# Substitutions in a minibinder against purine nucleoside phosphorylase

The target was purine nucleoside phosphorylase from Pseudomonadota.

Target sequence: MQVFYTTREGGHSKDPYRGFNVGLHVGDLEQSVRQNRAQLLDCLPAGTRIAWLNQVHGTRVVPACDSADVPVSADGSWTGDTKIACAVMVADCLPVLLSDRRGSVVAAVHAGWRGLAAGVLESAVAAMKVAPQEVCAWLGPAIGRDSFEVGPEVSRAFIDNDNRADSCFRPSDNRPGHYLADLPALAEQRLRGLGLIQVQAFEACTVSEPERFFSYRRDGATGRMACLILRNP

Starting 75-residue minibinder: MEDKKLKELIEEVERLGEEYIRKGKGSLELHKEVARRMKKHKNPKVRKLARKMEILFAMDVEDMEKHIVELIKRL

All structures and outcomes described here were computed rather than measured.

## Glu54Asp and Arg74Ile

With Glu54Asp and Arg74Ile, the binder was predicted to hold the target less firmly than the starting design, which served as the reference. In helix 3, Glu54 had only grazed target Glu9, while Arg74 in helix 4 had hydrogen-bonded to the backbone of target Asp42, Cys43 and Leu44. An isoleucine side chain cannot make those bonds, but the variant could not be placed reliably on the target, and neither substitution was tested alone.

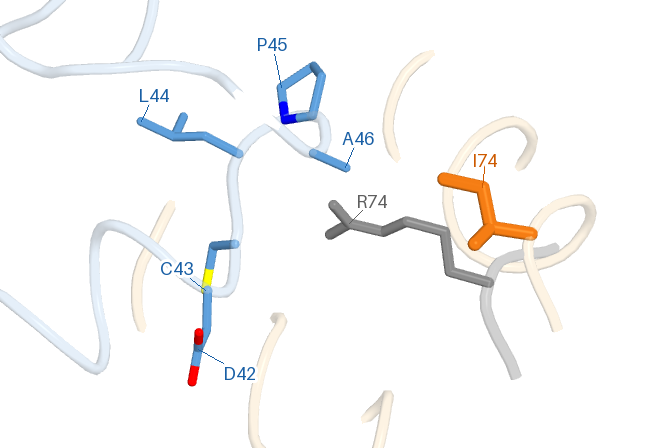
Arg74Ile near target Asp42, Cys43 and Leu44, with the old side chain in gray, the new one in orange and target residues in blue. Here and below, any dashes link polar atoms that lie close in one sampled model; the discussion ignores those that don't recur across predictions.

## Leu56Pro

Predicted affinity fell sharply with Leu56Pro. Leu56, in the binder's strand, had packed against target Phe4, Leu40 and Cys43, and the variant had no dependable bound model. Proline has a shorter reach and suits strands poorly, so it may have disturbed both packing and backbone shape.

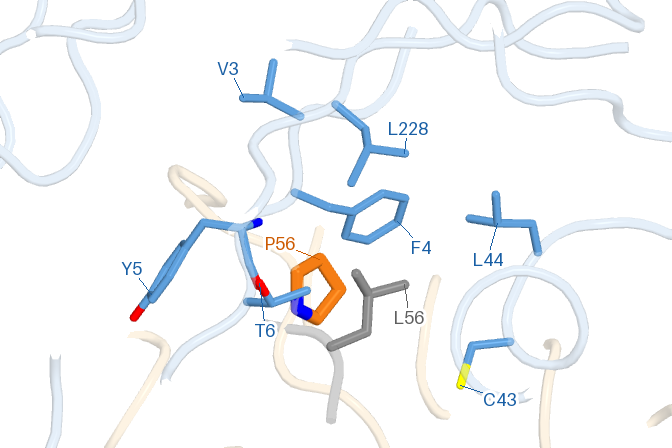
Leu56Pro laid onto the reference pose, near target Phe4, Tyr5 and Cys43.

## Leu56Phe

Leu56Phe was modelled as a much worse binder. No trustworthy arrangement replaced leucine's contacts with target Phe4, Leu40 and Cys43. Because phenylalanine is also hydrophobic, the result suggested that this site selects for size and shape as well.

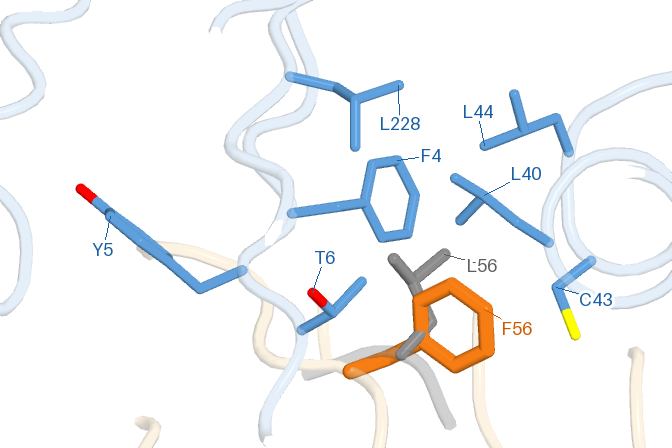
Leu56Phe beside target Phe4, Leu40 and Cys43.

## Ile55Met and Leu56Pro

With Ile55Met and Leu56Pro, the binder was expected to hold the target far less firmly. Ile55, in the loop before the strand, had rested against target Phe20, Gln39 and Cys43. The variant's placement was uncertain, and since Leu56Pro alone had already caused a large loss, the effect of methionine could not be separated.

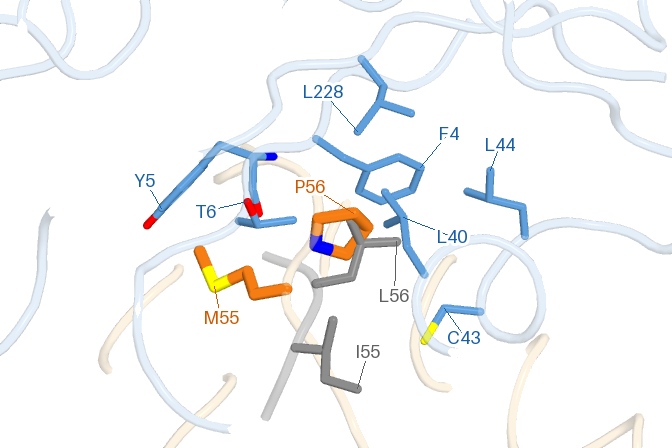
Ile55Met and Leu56Pro laid onto the reference pose, near target Phe4, Leu40 and Cys43.

## Ile55Asp

Computed affinity dropped steeply with Ile55Asp. No reliable complex emerged to show new contacts. Aspartate would bring a charge against the largely nonpolar surface that isoleucine had covered at target Phe20 and Cys43, probably at a high cost in lost hydration.

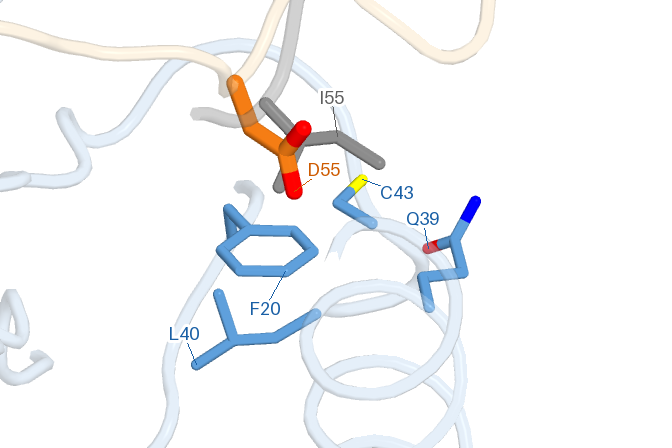
Ile55Asp laid onto the reference pose, near target Phe20, Gln39 and Cys43.

## Leu56Asp

Leu56Asp was predicted to make a much poorer binder. Its binding mode was unresolved. Leucine's partners, target Phe4, Leu40 and Cys43, offer no positive charge to balance a carboxylate, which plausibly explained the loss.

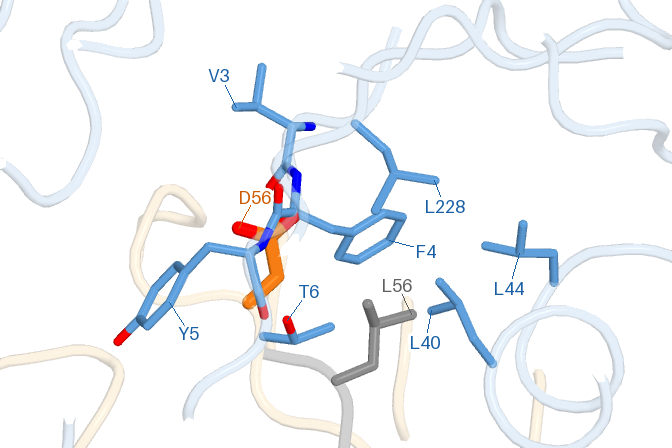
Leu56Asp laid onto the reference pose, near target Phe4, Leu40 and Leu44.

## Leu56Phe and Met59Phe

With Leu56Phe and Met59Phe, the modelled binder held the target less firmly. Met59, in the loop after the strand, had lain against target Val3, Tyr5 and Trp138. The loss was milder than with Leu56Phe alone, so Phe59 may have compensated partly on this aromatic patch, although there was no dependable structure to support that reading.

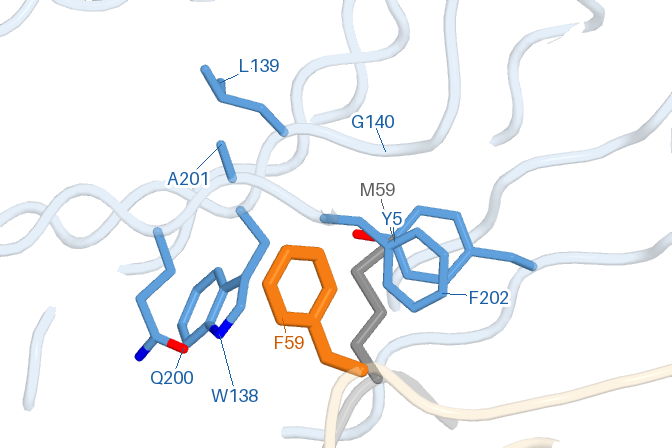
Met59Phe near target Tyr5, Trp138 and Phe202.

## Leu56Tyr

Predicted affinity was far lower with Leu56Tyr. The variant could not be positioned with confidence. As with phenylalanine, a rigid ring probably fitted poorly where leucine had met target Phe4, Leu40 and Cys43, and tyrosine added a hydroxyl that would need a partner.

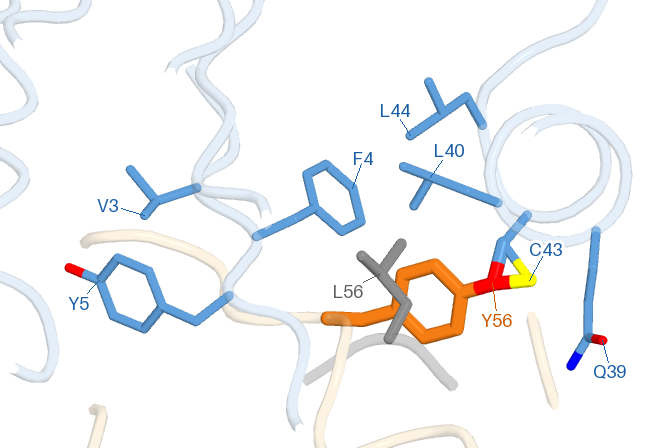
Leu56Tyr beside target Phe4, Leu40 and Cys43.

## Met59Asp

Met59Asp was computed to be a much worse binder. Methionine's flexible, nonpolar chain had suited target Val3, Tyr5 and Trp138. A short, charged side chain was presumably a poor match for them, though the model was too uncertain to assign new contacts.

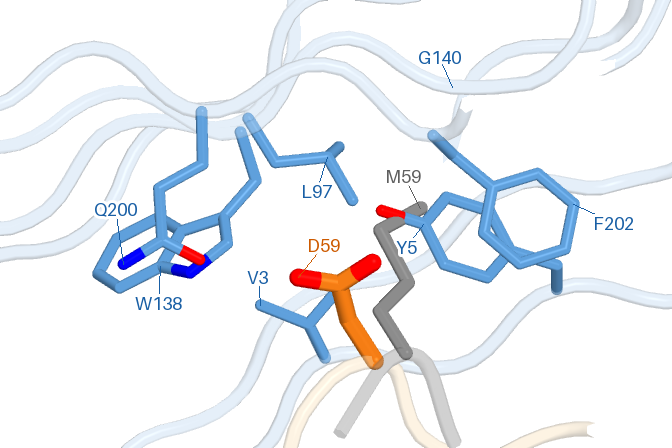
Met59Asp near target Val3, Tyr5 and Trp138.

## Leu71Ile

With Leu71Ile, the binder was predicted to hold the target about as firmly as before. Leu71 in helix 4 had touched target Cys43, whereas isoleucine made no persistent contact. Binder His67 also lost Cys43, while Met59 gained target Gly140 and Arg74 gained target Pro45. The contact at position 71 thus appeared dispensable, and the starting design remained the reference.

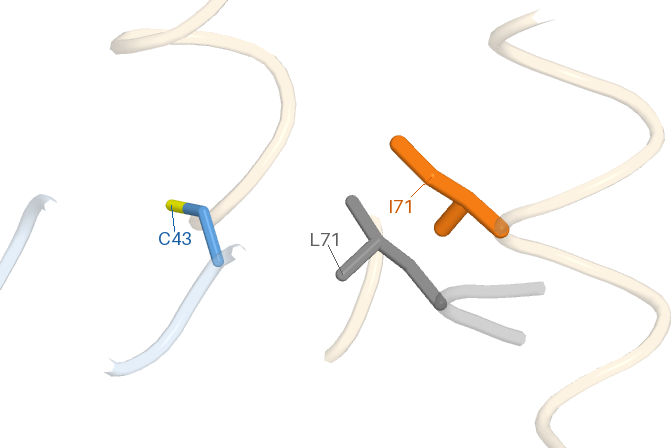
Leu71Ile beside target Cys43.

## Gly26Thr and Phe57Val

Predicted affinity rose with Gly26Thr and Phe57Val. Loop position 26 made no lasting target contact with either residue. In the strand, Val57 kept phenylalanine's backbone hydrogen bond and packing with target Tyr5 but no longer reached Thr7. Elsewhere, binder Leu28, Ile55 and Met59 gained contacts with target Arg212, Leu40 and Phe202, respectively.

Valine favors strand geometry and may have helped seat this segment, but neither substitution could be credited separately. Both were carried forward in the new reference.

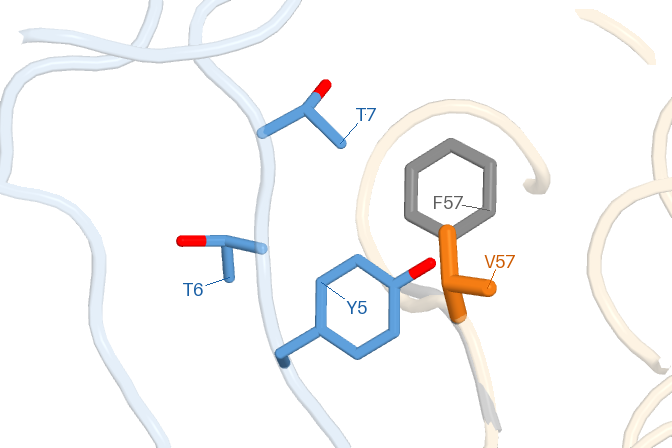
Phe57Val alongside target Tyr5, Thr6 and Thr7.

## Leu56Tyr in the Thr26/Val57 background

Leu56Tyr again gave a much worse predicted binder. Leu56 still met target Phe4, Leu40 and Cys43 in the new reference, and tyrosine again left no credible complex. A smaller neighbor at position 57 apparently did not make room for the ring.

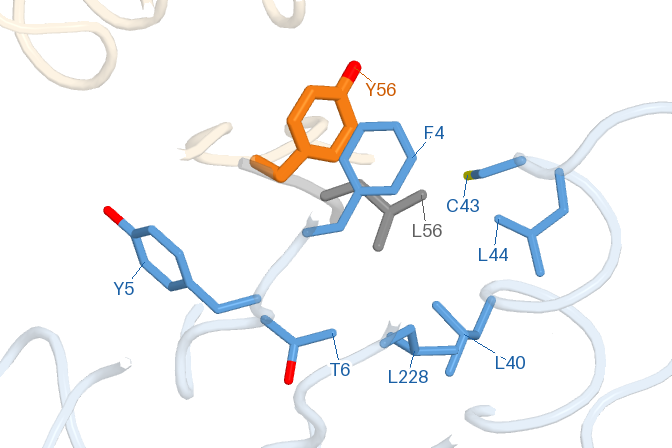
Leu56Tyr laid onto the reference pose, near target Phe4, Leu40 and Cys43.

## Val57Ala

With Val57Ala, the binder was expected to hold the target far less firmly. Alanine retained both the backbone hydrogen bond and the packing with target Tyr5, although binder Leu56 lost target Cys43. These contacts did not explain so large a decline. Alanine's smaller surface and weaker preference for strands may have contributed.

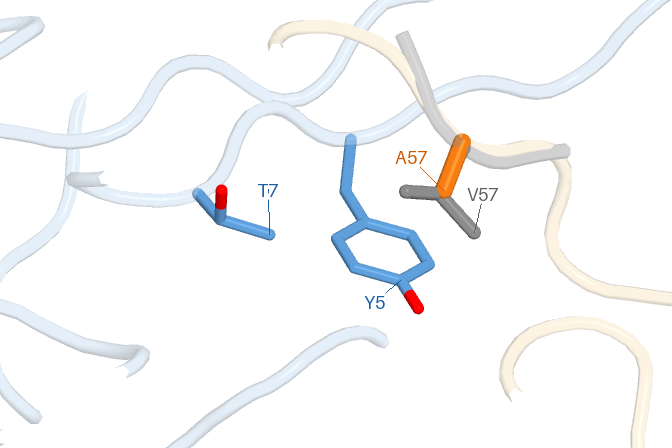
Val57Ala beside target Tyr5 and Thr7.

## Ile55Leu

Computed affinity went down with Ile55Leu. Leucine kept isoleucine's contacts with target Phe20, Gln39 and Cys43 but lost Leu40. Moving the side-chain branch seemed to sacrifice some packing without adding any interaction in return.

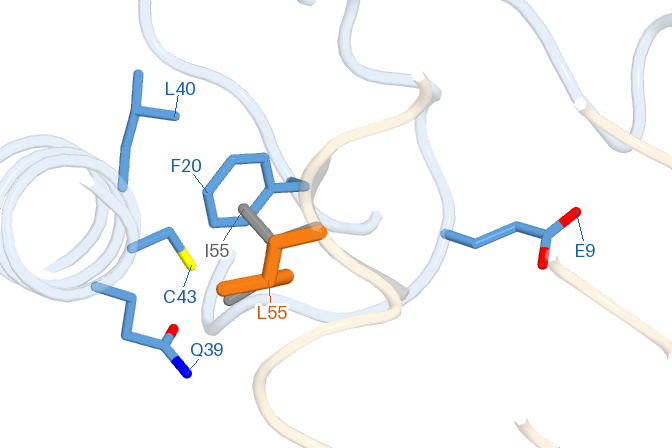
Ile55Leu among target Phe20, Gln39, Leu40 and Cys43.

## Leu28Tyr

Leu28Tyr was modelled as a much better binder. In helix 2, leucine had touched only target Arg212. Tyrosine kept that contact, extended to target Thr7 and Glu9, and hydrogen-bonded to Glu9. Binder Lys32 also formed a salt bridge with Glu9, while Met59 lost a backbone hydrogen bond to target Val3.

A broad ring with a polar tip probably suited this polar group of target loops better than leucine did. Tyr28 joined Thr26 and Val57 in the reference.

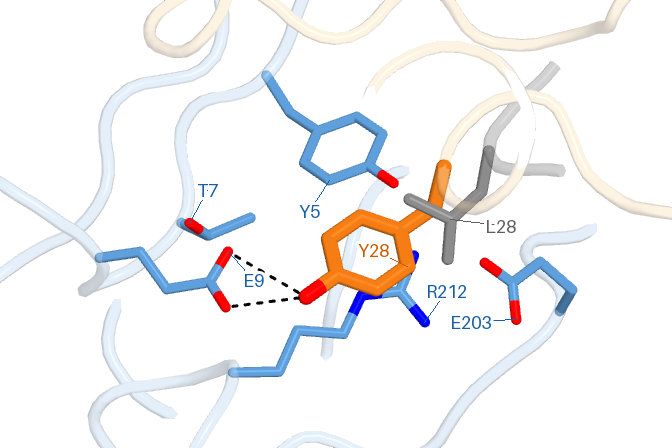
Leu28Tyr near target Thr7, Glu9 and Arg212.

## Met59Asp and His67Phe

With Met59Asp and His67Phe, the binder's predicted hold on the target was far weaker. Asp59 made a backbone hydrogen bond to target Val3 and still touched Val3 and Trp138, but lost Tyr5 and Phe202. In helix 4, Phe67 kept histidine's contact with target Phe4 and added Cys43.

Binder Ile55 and Leu56 both lost target Cys43, Glu54 and Ile55 reached target Gly10, and Lys52 gained a backbone hydrogen bond with target Gln39. Given its earlier result alone, Met59Asp was the likelier cause, and the effect of His67Phe remained unknown.

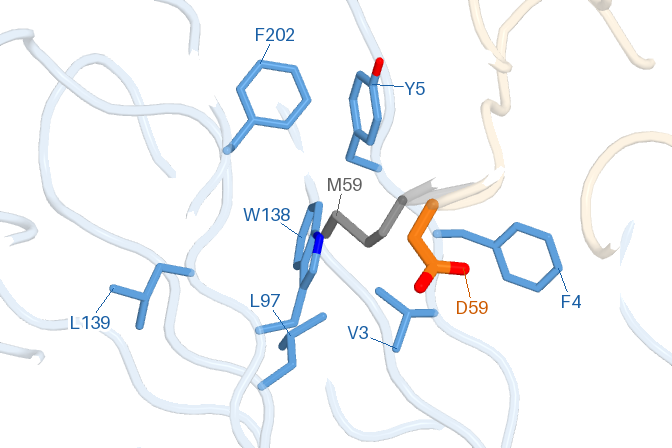
Met59Asp among target Val3, Tyr5, Trp138 and Phe202.

## Lys25Gly and Met59Gly

Predicted affinity fell greatly with Lys25Gly and Met59Gly. Loop position 25 had no stable target contact before or after. Gly59 gained a backbone hydrogen bond to target Val3 but gave up all of methionine's packing against Val3, Tyr5, Trp138 and Phe202, and binder Leu56 lost target Cys43.

Added hydrogen bonds involving backbone atoms, from binder Lys52 to target Gln39 and from Arg74 to target Asp42 and Leu44, did not compensate. Removing the methionine side chain probably mattered most, although either glycine could also have loosened its loop.

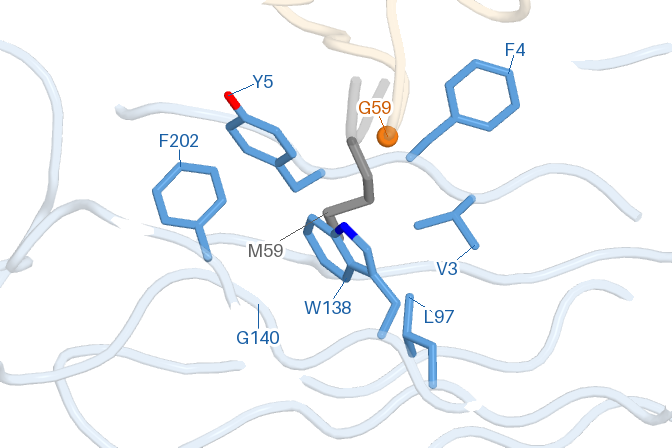
Met59Gly near target Val3, Tyr5, Trp138 and Phe202.

## Ile55Pro

Ile55Pro was predicted to make a better binder. Proline kept the contact with target Phe20, gave up Gln39, Leu40 and Cys43, and gained a backbone-to-backbone hydrogen bond with target Thr7. Binder Lys52 added a backbone hydrogen bond with target Gln39. Less favorably, Leu56 lost target Cys43, and Glu54 came against the like-charged target Glu9.

Proline may have fixed the loop so that its carbonyl faced Thr7, repaying the lost packing in a way that leucine had not. The substitution was retained.

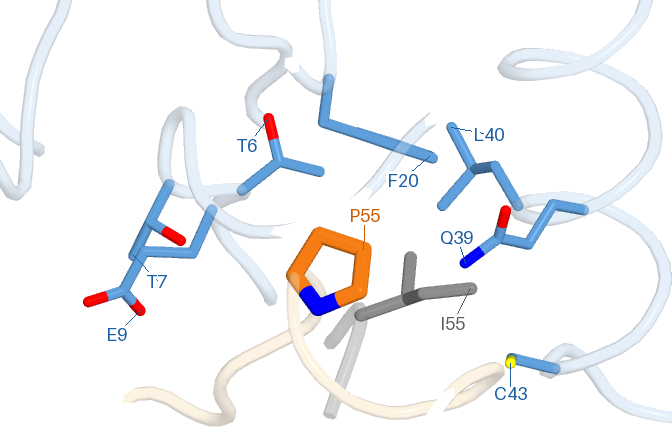
Ile55Pro near target Thr7, Phe20, Gln39 and Cys43.

## The design with Gly26Thr, Leu28Tyr, Ile55Pro and Phe57Val

The best design overall combined these four substitutions. It was predicted to bind far better than the start, and its interface was modelled with confidence.

Final sequence: MEDKKLKELIEEVERLGEEYIRKGKTSYELHKEVARRMKKHKNPKVRKLARKMEPLVAMDVEDMEKHIVELIKRL

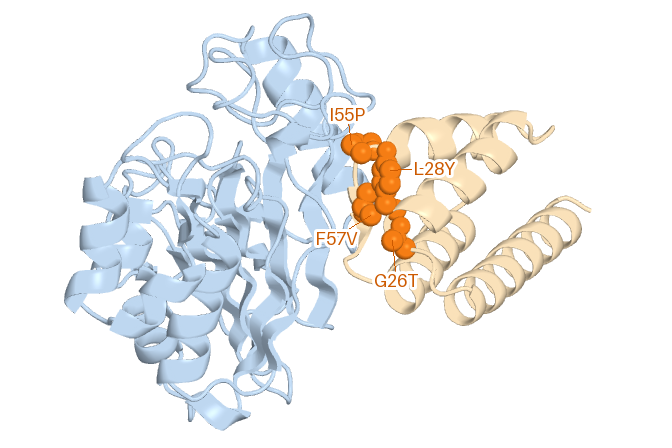
The final complex, with the target in pale blue, the binder in pale orange and side chains that differ from the start as orange spheres.

The predictions favored an interface built around binder positions 55 to 59, with Pro55, Val57 and Met59 hydrogen-bonded backbone to backbone with target Thr7, Tyr5 and Val3. Position 56 called for leucine against target Phe4 and Leu40, and position 59 for a large nonpolar side chain against target Val3, Tyr5, Trp138 and Phe202. Proline did best at 55, and valine far outperformed alanine at 57, although its advantage over phenylalanine was seen only together with Gly26Thr.

Outside this segment, the models favored a hydrogen-bonding aromatic residue at 28, facing target Thr7, Glu9 and Arg212. Binder Lys32, Lys52 and Arg74 supplied polar contacts around target Glu9 and Asp42, though none was tested alone, and position 71 tolerated isoleucine. The predictions argued against aspartate at 55, 56 or 59, proline or aromatic rings at 56, leucine at 55, and very small side chains at 57 or 59.